Researcher: The target is a DUF3908 family protein from Clostridium, possibly just one domain of it: MELTLKCYLEFLEVQKFNIGNAQMNLKLINKVLEFIDKSNVKQFYPMNGFDKEPNQEFYFFTEEKIIICKRKENCVLKVIDRANILNISFEEPLGYSEDCKLVIKLKDDATITFESLKDSNDDWNAAYNKKIKEIFKELI

The starting design is an antibody Fv, with heavy (HC) and light (LC) chains each numbered sequentially: VH: EVQLVQSGGGLVKPGGSLRLSCAASGITVSDNAMSWVRQAPGKGLEWVSVILEAGFIHYADSVKGRFTISRDNSKNTLYLQMNSLRAEDTAVYYCARLTYLALGHYSMDYWGQGTLVTVSS VL: DIQMTQSPSSLSASVGDRVTITCRASQSIDDYLNWYQQKPGKAPKLLIYAASNLESGVPSRFSGSGSETEFTLTISSLHPDDFATYYCQQDYYVVNLTFGQGTKVEIK

Predicted structure:
Amino acid sequence: MELTLKCYLEFLEVQKFNIGNAQMNLKLINKVLEFIDKSNVKQFYPMNGFDKEPNQEFYFFTEEKIIICKRKENCVLKVIDRANILNISFEEPLGYSEDCKLVIKLKDDATITFESLKDSNDDWNAAYNKKIKEIFKELI
Amino acid sequence: EVQLVQSGGGLVKPGGSLRLSCAASGITVSDNAMSWVRQAPGKGLEWVSVILEAGFIHYADSVKGRFTISRDNSKNTLYLQMNSLRAEDTAVYYCARLTYLALGHYSMDYWGQGTLVTVSS
Amino acid sequence: DIQMTQSPSSLSASVGDRVTITCRASQSIDDYLNWYQQKPGKAPKLLIYAASNLESGVPSRFSGSGSETEFTLTISSLHPDDFATYYCQQDYYVVNLTFGQGTKVEIK
């Protein structure tokens, strides 16, 4: 399965009563979608999206913005103008691997780091690897 | 214009098998959530199965383990394989598109014409 | 499973009457409720989604209301074309899309 916003939303709907995280993660994403049009989302990254712990971070890339929703006691939405990206680095091991890492450095010294193995689980590693590469292509 | 054209019904003995087809035009079956709904003679509507856009599949408890929903993208067709049929499976079977509206809302906005399945000795 | 119970099972009414059909869910389903109309020998037709939103092309005499566990479908002034059976259906849990048992509306 590909790691798209539609696929992740459907996963959460399927798991709604089976995984305690699923209902809250649905609420968080639906809260973001109250403020942005789903059709404007170019890329979606669900950091820790399949983890049972409440540590999810949802990244929405539009033409001009990065919208970040972190799983915390409060619903916190952060909006970053893409014009604030200083540089982007991508790395992966030589040879066959599902491991890759994308670092997005911002003008205020903040960084956004995506790591396919760290942000995923055993079942989704390949989908996260592919998604990180898609985001790298979107940003360059 | 969306159309769902059904085929594959008929008479079958208990324990038998039958495959229902739902050929789509105006939409791509693999890009849409799709559902099967049945209606026994003189009775109400009963949900049978769903296949979501990303391919997640679920069944009503009454058919789980006996029925299989699938889709063939090359033919743009939804299928329901029905095995180990019982008299209580006698119904008109409808396929439907399950459209996503917003905020997790889904509805069945397009329906096939229905196909009668009769399970009788 | 989320169970949907409709009342009444059937009713008779005259053209011009106001008709109200009730649907109750066995648990809160917020506003995740659809209404369908079915005429004899035909496939169902979507009337209302998300409890209160009228589907395109559906006459304005149809309306839906309610939330949580209790919902109503109202026909403000019954037309001869409204002879049909009406079904509610929850979509709160999209992988178990249960229907009510139906309400048959007969025109006197």

How does it sit?

Modeller: Against a largely helical surface, though every structure and binding effect here is computed rather than measured. In CDR-H2, HC F56 lies against target M1, C7, E10, F11 and V14, while the backbones of HC E53 and A54 hydrogen-bond to target E10. From CDR-H3, HC L103 touches target N30. In CDR-L3, LC Y92 and Y93 rest on target K16 and F17, and LC V95 meets target V14.

Researcher: Assume we introduce LC V95T. Is binding predicted to drop?

Modeller: Yes, it is. Threonine still touches target V14, but LC Y92 loses its packing against target K16. The swap keeps valine's shape while replacing a methyl with a hydroxyl, which probably suits a nonpolar neighbour less well.

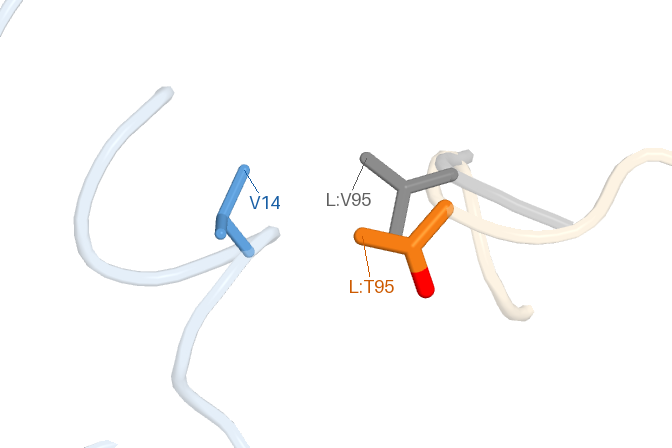
LC V95T beside target V14, with the old side chain gray, the new one orange and target residues blue. Here and below, any dashes link polar atoms that lie close in one sampled model; a bond that most other predictions lack is treated as absent in the text.

Researcher: I'm worried HC F56L + LC Y92E + LC Y93E might wreck binding. Should I be?

Modeller: Yes, predicted binding is far worse, and the mutant has no reliable pose. It removes aromatic rings from both the patch around target F11 and the one at F17. Lost hydrophobic packing is a plausible cause, but the swaps can't be judged separately.

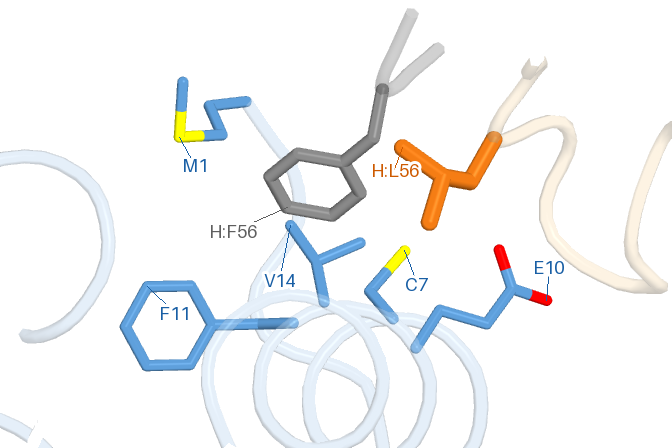
HC F56L with target M1, C7, E10, F11 and V14.

Researcher: Characterise the binding outcome of LC Y92F + LC Y93N + LC V95T.

Modeller: Essentially unchanged predicted binding, so the parent stays. LC F92 keeps the backbone hydrogen bond to target K16, while LC N93 lacks the tyrosine's bond to the backbone of target V14. Both still touch target F17 but stop packing on K16. LC T95 stays against target V14, and LC V94 reaches target E13. The tyrosines seem replaceable in this combination.

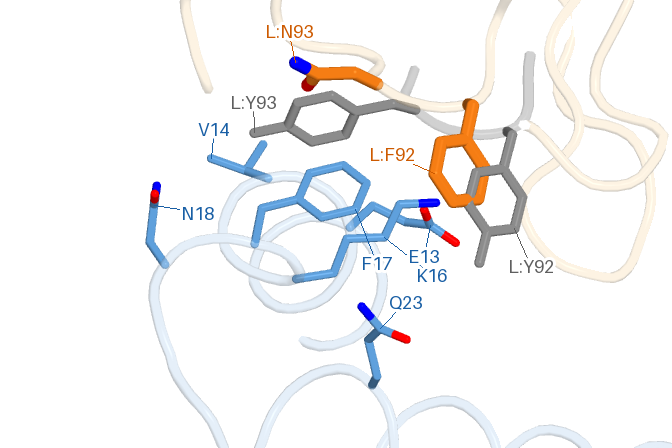
LC Y92F + LC Y93N near target V14, K16 and F17.

Researcher: Suppose we make HC Y100E. Does predicted binding fall?

Modeller: No, it rises, and this becomes the parent. The tyrosine in CDR-H3 only grazes target K6 and K38, whereas glutamate forms salt bridges with both. A negative charge between these lysines likely explains the gain. HC L103 also picks up target L33, and LC V94 touches target E13.

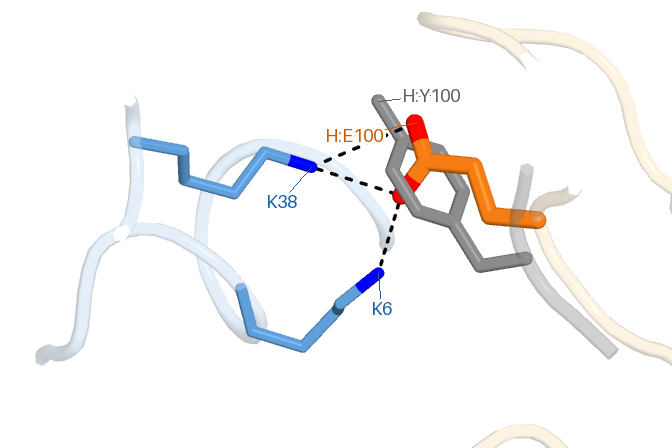
HC Y100E with target K6 and K38.

Researcher: Should I worry about LC V95W?

Modeller: Yes, binding is predicted to worsen sharply, with no dependable placement on the target. Valine fits against target V14, and tryptophan's much larger ring system probably finds no room there.

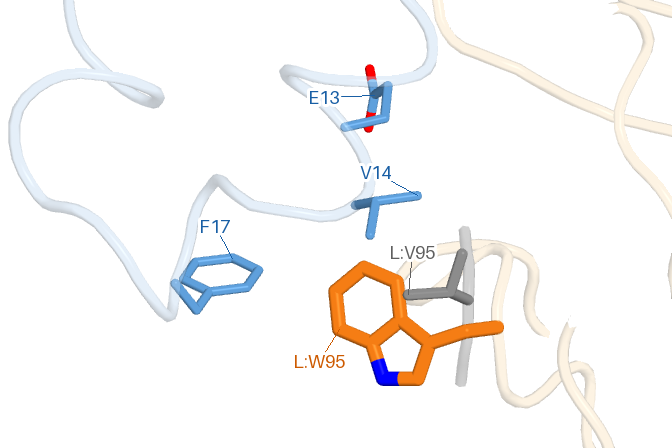
LC V95W near target E13, V14 and F17.

Researcher: How would you characterise LC Y92G + LC Y93M + LC V94A?

Modeller: Severely impaired predicted binding, and an uncertain pose. In the parent, this stretch of CDR-L3 covers target E13, K16 and F17. The mutant loses both rings and shortens the valine, while glycine may loosen the loop. Any of these could contribute.

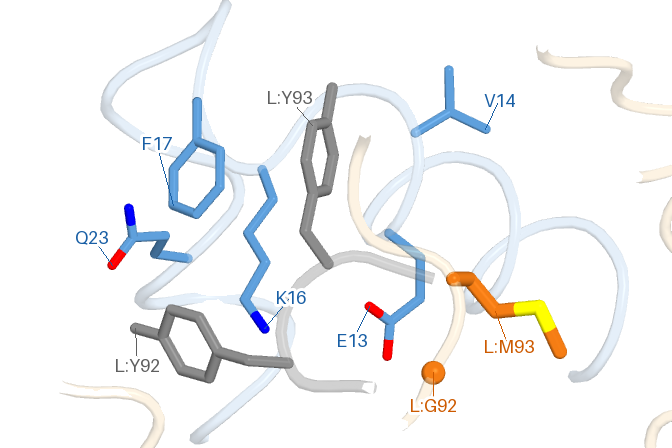
LC Y92G + LC Y93M laid onto the parent's pose, near target E13, K16 and F17.

Researcher: With HC A54I + HC Y106T + LC V95I, is binding expected to drop?

Modeller: Yes, steeply, and no convincing pose emerges. In the parent, HC A54 sits against target C7, HC Y106 hydrogen-bonds to target K6, and LC V95 touches target V14. The isoleucines may crowd their sites, and threonine may be too short to reach the lysine.

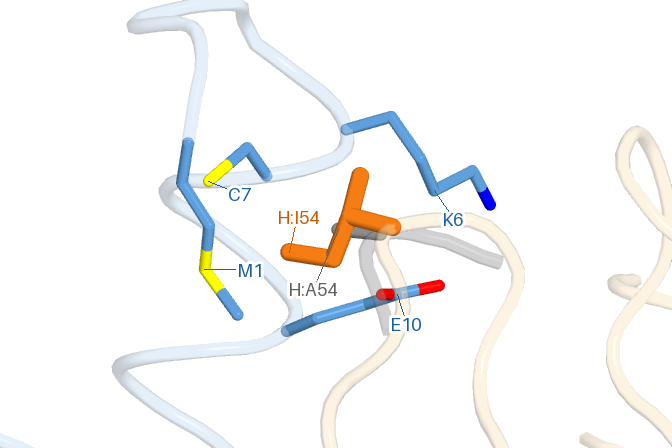
HC A54I laid onto the parent's pose, with target M1, K6, C7 and E10.

Researcher: Could HC E100F + LC Y92F spoil binding?

Modeller: Yes, the prediction is much worse. HC F100 only brushes target K6 and K38, so the glutamate's salt bridges vanish, and HC L103 loses target L33. A new salt bridge from HC E53 to target K6 doesn't make up for it. Since LC F92 keeps the tyrosine's contacts, the lost charge is the likelier cause.

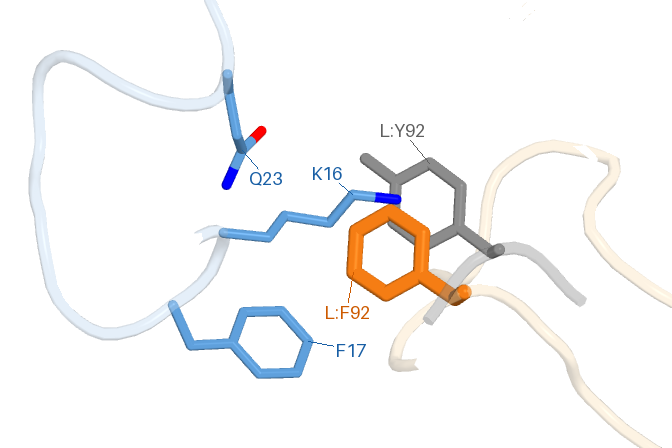
LC Y92F with target K16, F17 and Q23.

Researcher: Describe the outcome of HC A54V + LC V95T.

Modeller: Greatly weakened predicted binding. HC V54 keeps the backbone bond to target E10 and extends its packing from C7 to K6 and E10, while HC E53 pairs with target K6. However, HC F56 loses target C7 and LC V94 loses target E13. Valine may nudge CDR-H2 out of place, though LC T95, still against target V14, is already unfavourable on its own in the starting design.

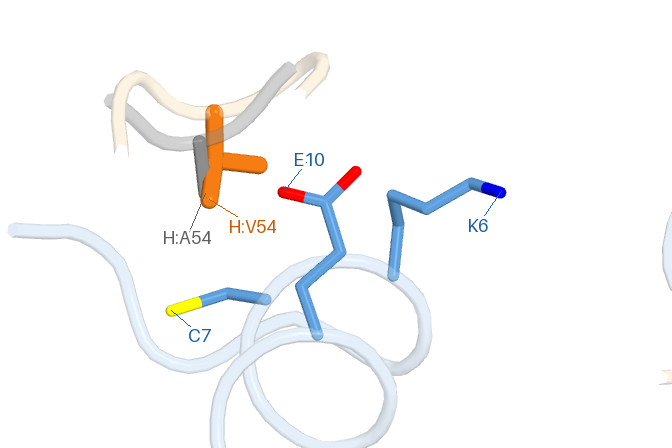
HC A54V with target K6, C7 and E10.

Researcher: Assume HC A54L + HC G104L + LC Y93F. Does modelled binding decline?

Modeller: Yes, by a lot, leaving no trustworthy pose. Leucines replace the small HC A54, beside target C7, and HC G104, which skims target E13. Crowding at either is plausible. The LC swap only removes a hydroxyl from the ring against target K16 and F17, but its effect isn't isolated.

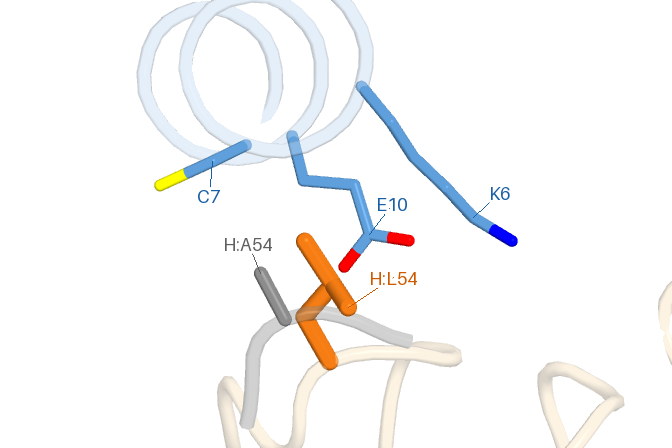
HC A54L with target K6, C7 and E10.

Researcher: I'm uneasy about LC D30E + LC Y92F + LC Y93N. Should I be?

Modeller: No, it's predicted to enhance binding, and all three swaps join the parent. LC D30 in CDR-L1 has no stable target contact, but the longer glutamate forms a salt bridge with target K27. LC F92 preserves the tyrosine's contacts, and LC N93 keeps target F17 while giving up K16. The salt bridge is an appealing explanation, although no mutant tests it alone.

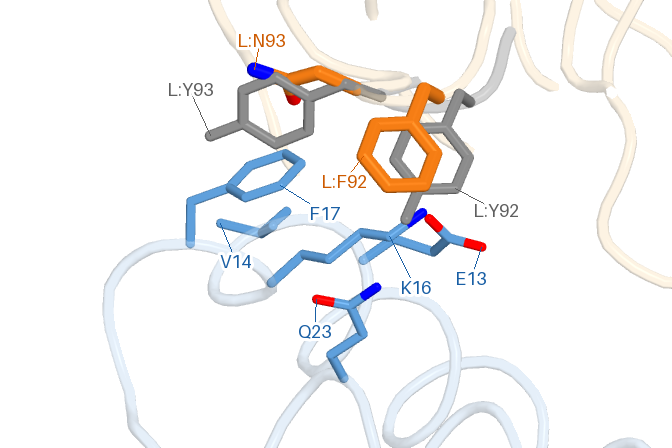
LC Y92F + LC Y93N near target V14, K16 and F17.

Researcher: Characterise the effect of HC F56K.

Modeller: Heavily impaired predicted binding, without a credible pose. The phenylalanine covers a mostly nonpolar patch formed by target M1, C7, F11 and V14. Lysine could in principle pair with target E10, but a flexible, charged chain is probably a poor substitute for that ring.

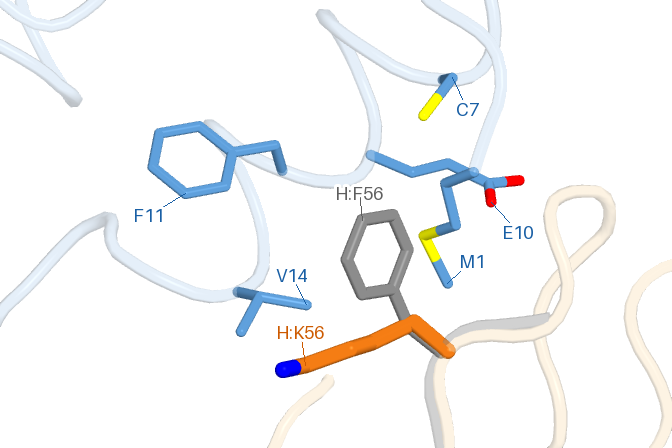
HC F56K laid onto the parent's pose, with target M1, C7, E10, F11 and V14.

Researcher: If we introduce HC G104S + LC V94I, is binding predicted to drop?

Modeller: No, it's predicted to rise, and both swaps carry forward. Where glycine hardly touches target E13 and N30, HC S104 hydrogen-bonds to both. LC I94 packs against target E13 as valine does. A small hydroxyl seems well suited to this polar gap, though the isoleucine may share the credit.

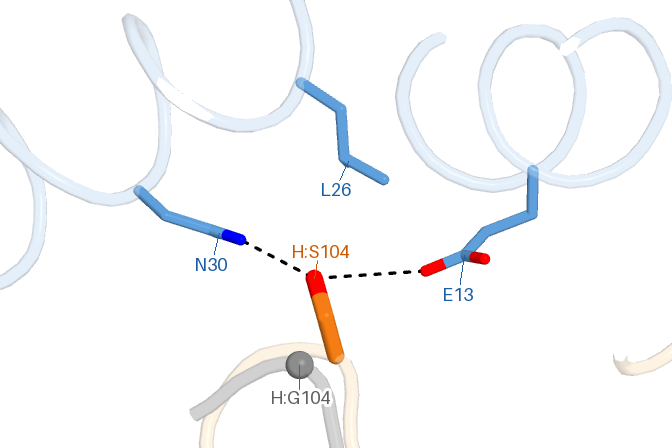
HC G104S with target E13, L26 and N30.

Researcher: Is HC L52P + HC A54M + LC F92L a cause for concern?

Modeller: Yes, modelled binding falls a long way, and the pose is unresolved. In the parent, HC L52 rests on target E10, next to the CDR-H2 backbone that bonds to it. Proline could distort that loop, methionine could crowd target C7, and LC L92 offers no ring to target F17. Their shares are unknown.

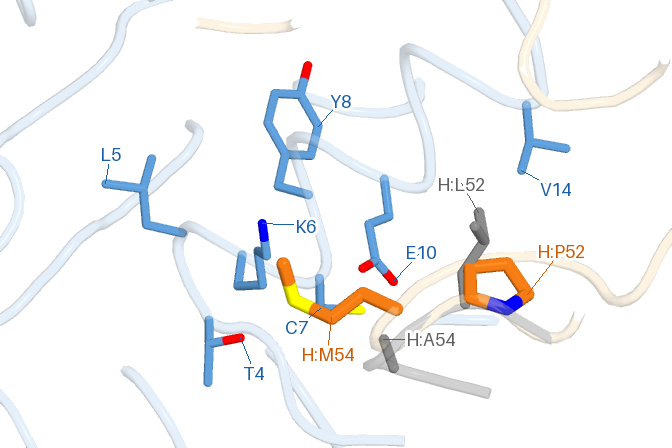
HC L52P + HC A54M laid onto the parent's pose, near target K6, C7, E10 and V14.

Researcher: What's the outcome for HC F56L + LC F92L + LC N93G?

Modeller: Much poorer predicted binding. HC L56 retains only target E10, leaving the nonpolar patch. LC L92 keeps its backbone bond to target K16 but packs only on F17, and LC G93 scarcely touches either. HC E100 loses its salt bridge to target K6, which pairs with HC E53 instead, and HC Y106 gains target E13. Thinner packing from both chains probably outweighs those additions.

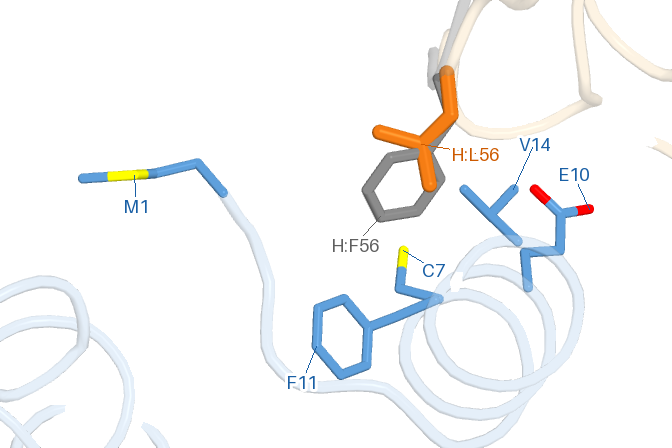
HC F56L with target M1, C7, E10, F11 and V14.

Researcher: Suppose HC F56T goes in. Is binding expected to weaken?

Modeller: Yes, greatly. Threonine adds backbone and side-chain hydrogen bonds to target E10 and still touches V14, but it abandons M1, C7 and F11. HC H58 also loses target V14, and HC E100 its salt bridge to target K6. The new polar contacts apparently can't replace the ring's broad coverage.

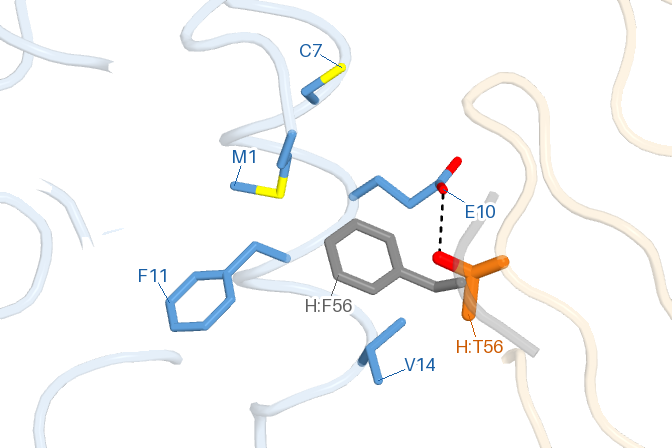
HC F56T with target M1, C7, E10, F11 and V14.

Researcher: Which design comes out best overall?

Modeller: The one carrying HC Y100E + HC G104S + LC D30E + LC Y92F + LC Y93N + LC V94I. It has a confidently modelled interface and is predicted to bind far better than the start.

Its sequence is: VH: EVQLVQSGGGLVKPGGSLRLSCAASGITVSDNAMSWVRQAPGKGLEWVSVILEAGFIHYADSVKGRFTISRDNSKNTLYLQMNSLRAEDTAVYYCARLTELALSHYSMDYWGQGTLVTVSS VL: DIQMTQSPSSLSASVGDRVTITCRASQSIEDYLNWYQQKPGKAPKLLIYAASNLESGVPSRFSGSGSETEFTLTISSLHPDDFATYYCQQDFNIVNLTFGQGTKVEIK

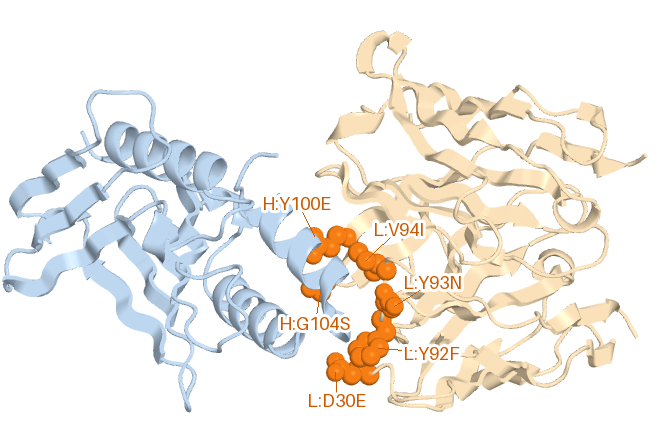
The whole final complex, with the target pale blue, the binder pale orange and side chains that differ from the start as orange spheres.

Researcher: What does this target want from a binder?

Modeller: The predictions favour a hydrophobic core with well-placed charges around it. That means phenylalanine at HC 56 over target M1, C7, F11 and V14, and glutamate at HC 100 between target K6 and K38. Valine suits LC 95 against target V14. Single swaps support each of those choices.

With less certainty, since the evidence comes from combinations, they favour alanine at HC 54, where the backbone bonds to target E10, and an aromatic ring at LC 92 against target K16 and F17. The same caution applies to serine at HC 104 for target E13 and N30, and glutamate at LC 30 for target K27. Asparagine at LC 93 and isoleucine at LC 94 are accommodated.

They argue against replacing the HC 56 ring with a small or charged side chain, removing the HC 100 charge, enlarging HC 54, putting a hydroxyl or a bulky ring at LC 95, and stripping CDR-L3 of both its rings at 92 and 93.